Side-chain swaps in a minibinder against acyl carrier protein

The target is an acyl carrier protein from Bacillales: MHEKIRGFIERHLVTMDEEVELKDDDNIFLLGYVNSLFAMTLIQYLESEFQVVIETEDMEIENFNCVTNIVGLINRKIAV

The starting binder is: SMRMRELIEEAEEVIKEDLEKQKKGEITIDDVQKDMKLLYFVRKLKEAAGKGEEEKVEKLLDEIEKVLNQ

Modelled complex:
Amino acid sequence: MHEKIRGFIERHLVTMDEEVELKDDDNIFLLGYVNSLFAMTLIQYLESEFQVVIETEDMEIENFNCVTNIVGLINRKIAV
Amino acid sequence: SMRMRELIEEAEEVIKEDLEKQKKGEITIDDVQKDMKLLYFVRKLKEAAGKGEEEKVEKLLDEIEKVLNQ
């Protein structure tokens, strides 16, 4: 799961720096790796890839700000 | 409706401004949180409006306005 999500984010980096190594705890928005428009792209990807529905209650930036937290959100949505 | 157009335009302007903030390294976590909610609610608003779900449209307009007033 981590590698799928990391790979998706790496394909959408706004930087062209090939030396960037995305760490699972990196805050992708604050570090400038992705922009705010990416949030909706990410949500659509997560819904399609993992067959989950992202709801209003899930719309907290802490759920999406790094790979570790995104995985945690998906695991909670699958368990419900 | 005029309310729907005005709120969508205002939301889009906030997001546009925040994209410029990010290019300058001035973006905050609160800015990103606000943008994420606006984009989500605008998507849901357009879907509800396309289906003619007028009560849901009004609730979503209220949510968008609430975020914009933060």

All structures and binding effects described here are computed predictions, not measurements.

Trial 1 makes the binder swap Ile29→Glu, replacing a helix 2 side chain that rests against target Leu30 and Ile61. Predicted affinity rises, and this design becomes the reference, the one that later trials build on and are compared with. Glu29 keeps both neighbours and adds hydrogen bonds to target Asn27 and Asn65. Its carbon stem probably covers the nonpolar patch while its carboxylate reaches the amides alongside.

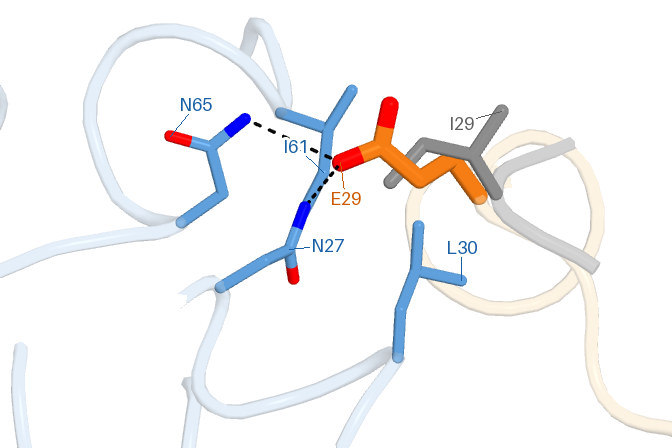
Ile29→Glu, with the old side chain gray, the new one orange, and target Asn27, Leu30, Ile61 and Asn65 blue. Each close-up shows one of several predicted models, with close polar atoms joined by dashes; only those that persist from model to model count as bonds in the text.

Trial 2 is Val32→Ile + Tyr40→Phe + Phe41→Gln + Leu60→Ala. Val32 touches target Phe29 and Ile61. Tyr40 lies along target Glu55, Thr56 and Met59, bonding to the Thr56 backbone. Phe41 also meets Thr56, while Leu60 has no lasting target contact. The modelled interface improves, and all four swaps enter the reference. Ile32 keeps the same partners, Phe40 trades the backbone bond for contact with target Met40, Gln41 hydrogen-bonds to Thr56, and Ala60 stays off the interface. A better match of nonpolar and polar surfaces is plausible, but no single swap can be credited.

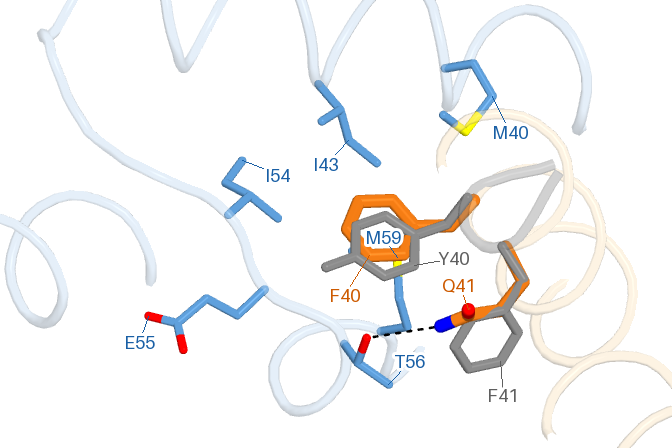
Tyr40→Phe + Phe41→Gln near target Met40, Glu55, Thr56 and Met59.

Trial 3, Glu29→Lys, reverses the charge of the residue bonded to target Asn27 and Asn65. The predicted effect is negative. Lys29 still touches target Ile61 and forms a salt bridge with target Glu62, but leaves Leu30 and the asparagines. The new charge pair apparently does not make up for them.

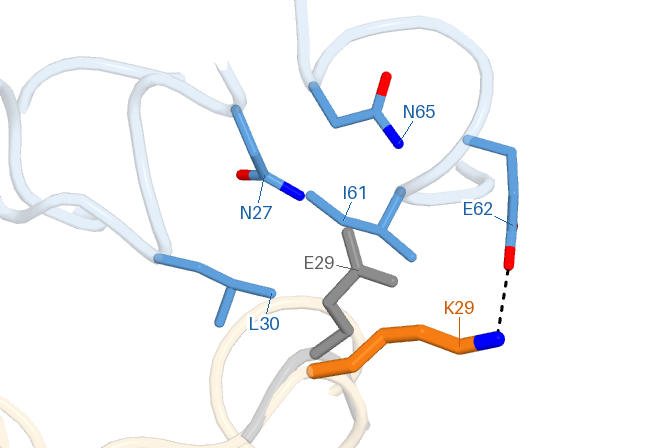
Glu29→Lys with target Asn27, Ile61, Glu62 and Asn65.

Trial 4 is Leu19→Val + Ile27→Gln + Asp35→Glu. Leu19 sits against target Asn35 and Leu37, loop residue Ile27 grazes target Leu30, and Asp35 hydrogen-bonds to target Ser36. Predicted affinity falls sharply. Gln27 and Glu35 both bond to Ser36, but Val19 no longer reaches Asn35, and Leu37 gains Glu35 as a neighbour while losing binder Leu39. Poorer nonpolar cover of Leu37 may outweigh the added bonding.

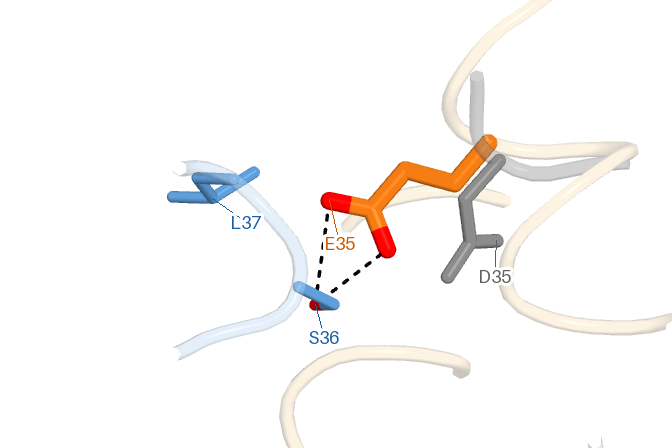
Asp35→Glu beside target Ser36 and Leu37.

Trial 5 combines Glu6→Arg + Glu29→Ile + Gln41→His. Glu6 is off the interface, Glu29 bonds to the target asparagines, and Gln41 bonds to target Thr56. The result is a large predicted loss. Arg6 finds no partner, Ile29 touches only target Leu30, and His41 just brushes Thr56. The missing hydrogen bonds are the likely cause.

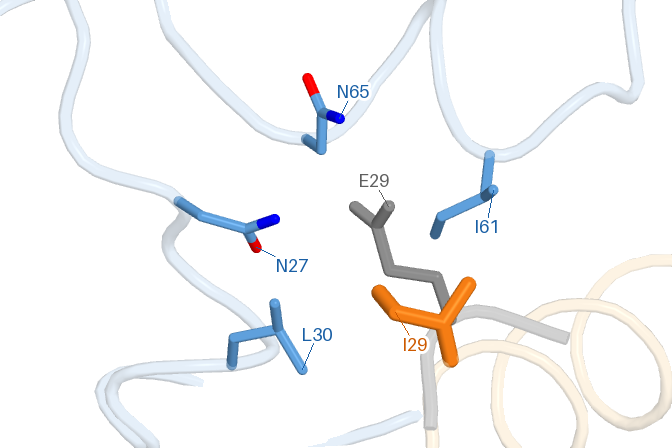
Glu29→Ile among target Asn27, Leu30, Ile61 and Asn65.

Trial 6 is Leu19→Met + Glu29→Thr + Phe40→Tyr. On the target, Leu19 meets Asn35 and Leu37, Glu29 holds Asn27 and Asn65, and Phe40 contacts Met40, Glu55, Thr56 and Met59. The modelled interface deteriorates badly. Tyr40 adds bonds to the backbone of target Ile54 and Thr56, but Met19 keeps only Leu37 and Thr29 only target Ile61. Binder Lys37 also loses its salt bridge to target Glu60. Threonine is probably too short to stand in for glutamate, though the other swaps may contribute.

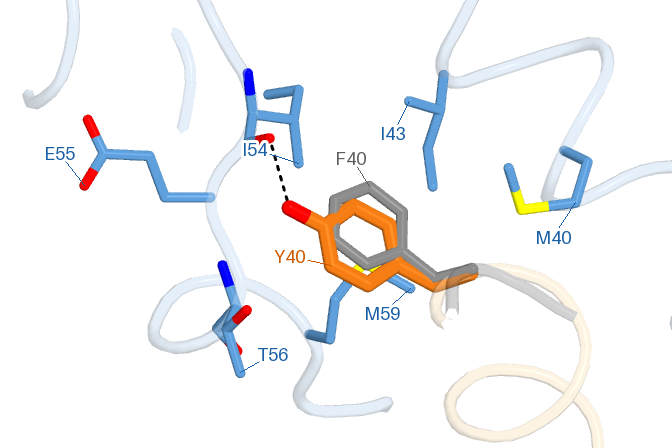
Phe40→Tyr with target Met40, Ile54, Thr56 and Met59.

Trial 7, Glu29→His, alters only the side chain that links target Asn27 and Asn65 across Leu30 and Ile61. This design is expected to be a weaker binder. His29 retains Ile61 and hydrogen-bonds to target Glu62. As with lysine, Glu62 seems a poor exchange for the asparagines.

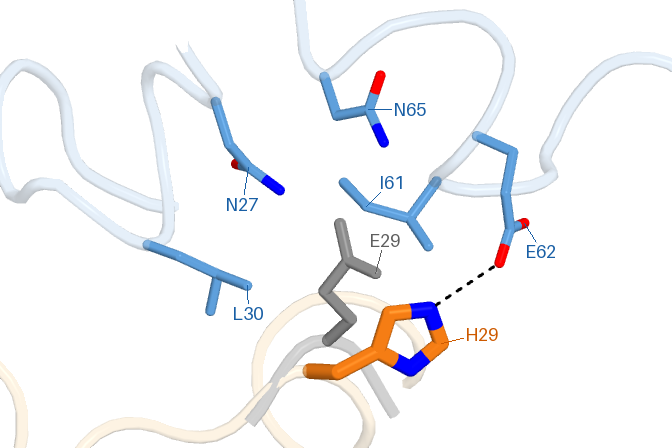
Glu29→His near target Asn27, Ile61, Glu62 and Asn65.

Trial 8 is Leu19→Phe + Glu29→Met + Asp35→His. Leu19 adjoins target Asn35 and Leu37, Glu29 bonds to target Asn27 and Asn65, and Asp35 to target Ser36. The predicted effect is strongly negative. His35 preserves the serine bond, Phe19 loses Asn35, and Met29 lies against target Phe29, Leu30 and Ile61 without hydrogen bonds. Extra nonpolar contact may be unable to replace the carboxylate, although that swap is not isolated here.

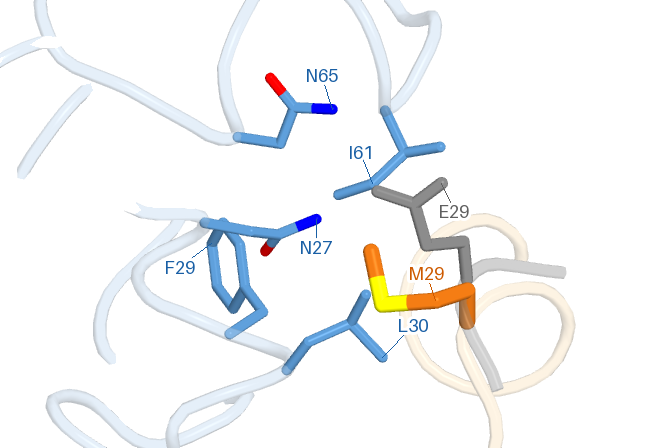
Glu29→Met with target Asn27, Phe29, Leu30, Ile61 and Asn65.

Trial 9 applies Ile15→His + Asp35→Leu + Lys37→His. Ile15 skims target Ser36 and Leu37, Asp35 bonds to Ser36, and Lys37 touches target Met59 while pairing with target Glu60. Predicted affinity falls steeply. His15 contacts Leu37 as binder Leu19 loses it, Leu35 cannot hydrogen-bond through its side chain, and His37 exchanges the salt bridge for a bond to the Met59 backbone. Any of these losses could be responsible.

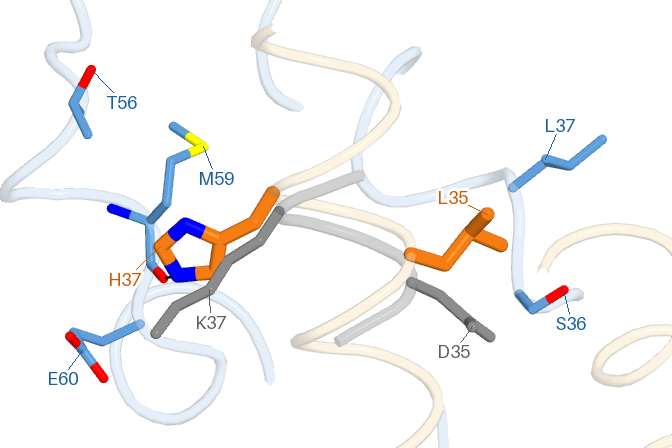
Asp35→Leu + Lys37→His near target Ser36, Leu37, Met59 and Glu60.

Trial 10 is Glu6→Lys + Glu12→Leu + Glu47→Arg, at binder positions with no steady hold on the target. There is a predicted gain, and the three swaps join the reference. The new residues also stay off the interface, so contacts do not explain it. A more positive binder might suit this acidic target, but that is conjecture.

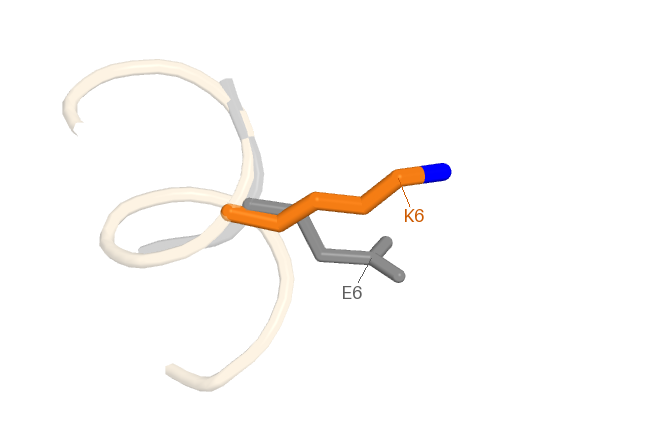
Glu6→Lys, with no target residue near enough to draw.

Trial 11 is Gln22→Met + Glu29→Met + Arg43→Met + Lys44→Arg. On the target, Gln22 bonds to the backbone of Phe29 and Val34, Glu29 to Asn27 and Asn65, and Lys44 to Thr56, while Arg43 touches Met40 and pairs with Glu47. A much weaker binder is expected. Arg44 keeps its bond, but the methionines only lean on the target. Stripping out the hydrogen bonds and salt bridge together probably explains the drop.

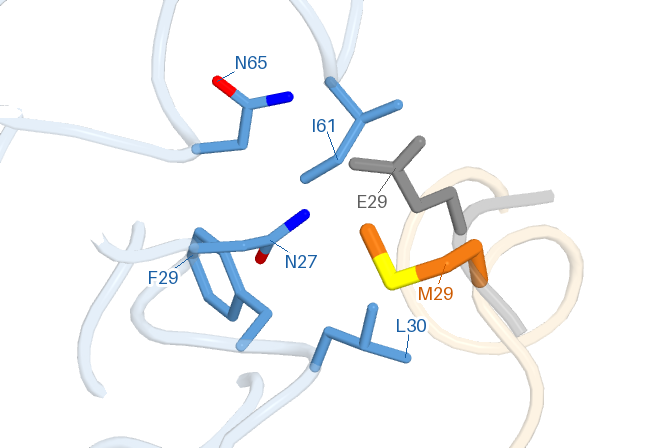
Glu29→Met beside target Asn27, Phe29, Leu30, Ile61 and Asn65.

Trial 12 combines Ile15→Val + Glu29→Ile + Phe40→Tyr + Gln41→Phe. Ile15 now contacts target Leu37, and Phe40 sits among target Met40, Ile43, Ile54, Glu55, Thr56 and Met59. Glu29 and Gln41 bond to the target asparagines and Thr56, respectively. The predicted loss is large. Val15 scarcely reaches Leu37, Ile29 and Phe41 give up the hydrogen bonds, and Tyr40 bonds to the target backbone but loses close packing with Ile43, Ile54 and Glu55. The cost may be shared across these sites.

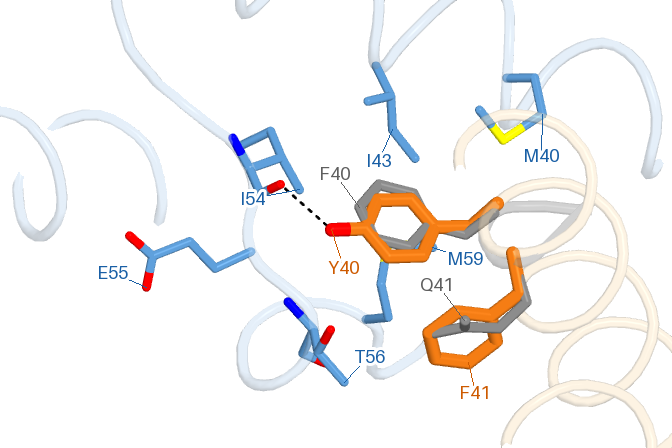
Phe40→Tyr + Gln41→Phe with target Met40, Ile43, Ile54 and Thr56.

Trial 13 is Gln33→Phe + Phe40→Tyr + Arg43→Lys. Gln33 bonds to the backbone of target Ile61, Phe40 occupies the patch around target Met40 and Ile43, and Arg43 pairs with target Glu47. The modelled interface deteriorates greatly. Phe33 gains nonpolar neighbours, including target Phe29 and Phe64, but loses the bond. Tyr40 again bonds to backbone while leaving Met40 and Ile43, and Lys43 makes no salt bridge. Binder Glu29 also lets go of target Asn65, so the added aromatic contact seems too little compensation.

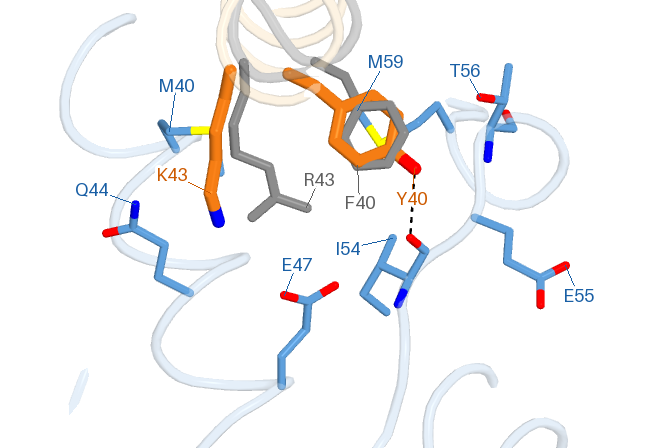
Phe40→Tyr + Arg43→Lys near target Met40, Glu47, Ile54 and Thr56.

Trial 14, Lys16→Ala, trims a helix 1 residue with no regular target partner. Predicted affinity is essentially unchanged, and the reference keeps lysine. Ala16 has no partner either, suggesting that this side chain matters little to the interface.

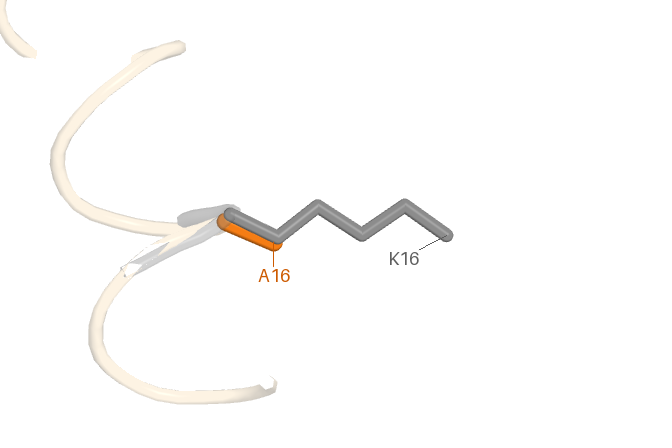
Lys16→Ala, with no target residue close enough to show.

Trial 15 is Thr28→Ile + Ile32→Met + Lys44→Asn. Thr28 brushes target Leu30 from the loop, Ile32 rests on target Phe29 and Ile61, and Lys44 bonds to target Thr56. Predicted affinity falls a long way. Ile28 makes no lasting contact, Met32 keeps the same neighbours, and Asn44 hardly reaches Thr56. The lost bond and a more flexible side chain at 32 may contribute, but the contacts do not fully explain so large an effect.

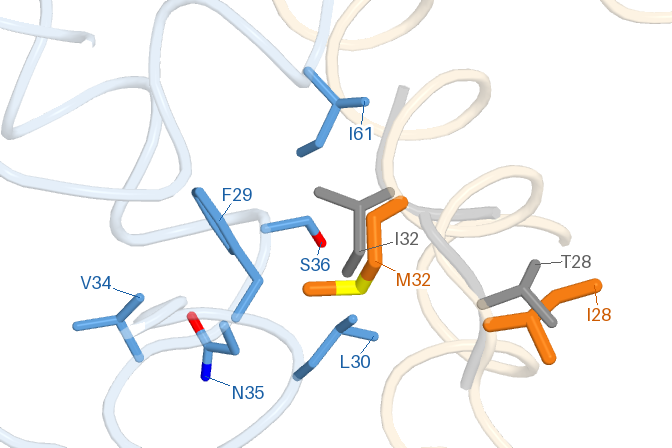
Thr28→Ile + Ile32→Met beside target Phe29, Leu30 and Ile61.

Trial 16 is Gln22→Leu + Glu29→Asp + Arg43→Phe. On the target, Gln22 bonds to the Phe29 and Val34 backbone, Glu29 to Asn27 and Asn65, and Arg43 pairs with Glu47. The predicted effect is heavily negative. All these polar links disappear and the binder shifts position, with Phe43 against target Met40, Ile43, Gln44 and Met59. Asp29 touches only target Leu30. It may be too short despite having the same charge, though the shift clouds that reading.

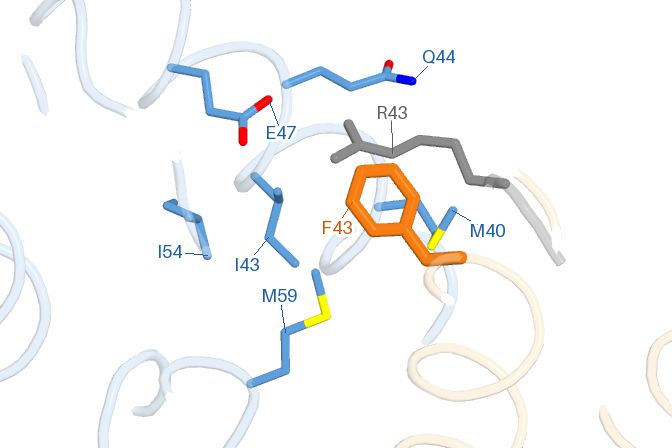
Arg43→Phe with target Met40, Ile43, Gln44, Glu47 and Met59.

Trial 17, Ile27→Met, replaces a loop residue in faint contact with target Leu30. The outcome is a predicted loss. Met27 only grazes target Leu30 and Ser36, while binder Ile15 loses target Leu37 and binder Gln22 loses its bond to target Phe29. The swap may act indirectly, by unsettling helix 1.

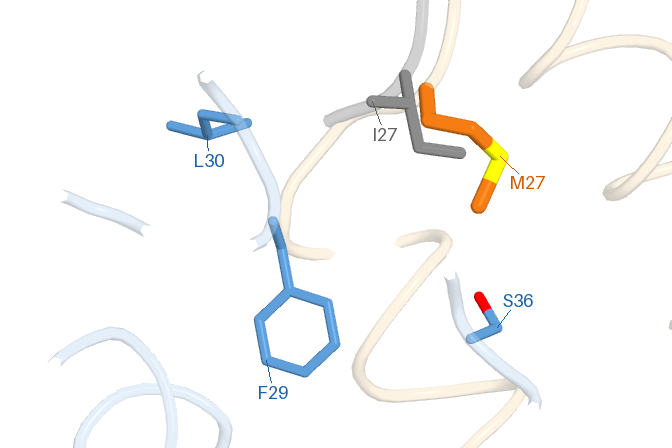
Ile27→Met near target Phe29, Leu30 and Ser36.

The best design is the reference from trial 10, carrying Glu6→Lys + Glu12→Leu + Ile29→Glu + Val32→Ile + Tyr40→Phe + Phe41→Gln + Glu47→Arg + Leu60→Ala. Its interface is modelled with confidence, and it is expected to be a much stronger binder than the starting design.

Its sequence is: SMRMRKLIEEALEVIKEDLEKQKKGEITEDDIQKDMKLLFQVRKLKRAAGKGEEEKVEKALDEIEKVLNQ

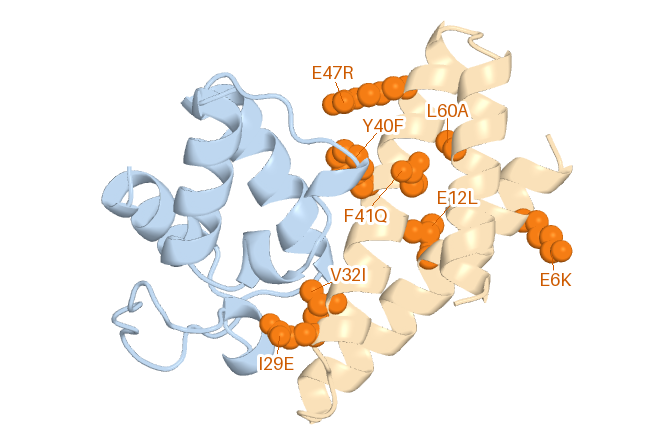
The final complex, with the target pale blue, the binder pale orange and side chains that differ from the start as orange spheres.

The predictions favor an interface carried by binder helix 2, supported by Ile15, Leu19 and Gln22 in helix 1. The clearest preference is glutamate at binder position 29, reaching target Asn27 and Asn65. It outperforms isoleucine, lysine and histidine in single swaps. Isoleucine is likewise preferred to methionine at loop position 27.

The other preferences rest on modelled contacts and combined swaps, so they are less certain. Nonpolar binder residues cover the target's hydrophobic patches: Ile15, Leu19 and Leu39 at Leu37, Ile32 at Phe29 and Ile61, Met36 at Ala39 and Phe64, and Phe40 between Met40 and Met59. Around them, binder Gln22 and Gln33 bond to the target backbone, Asp35 to target Ser36, and Gln41 and Lys44 to target Thr56, while Lys37 and Arg43 pair with target Glu60 and Glu47. A less acidic binder surface may also help. The predictions argue against trading these polar links for hydrophobic bulk and, more tentatively, against tyrosine at binder position 40, despite its extra hydrogen bonding.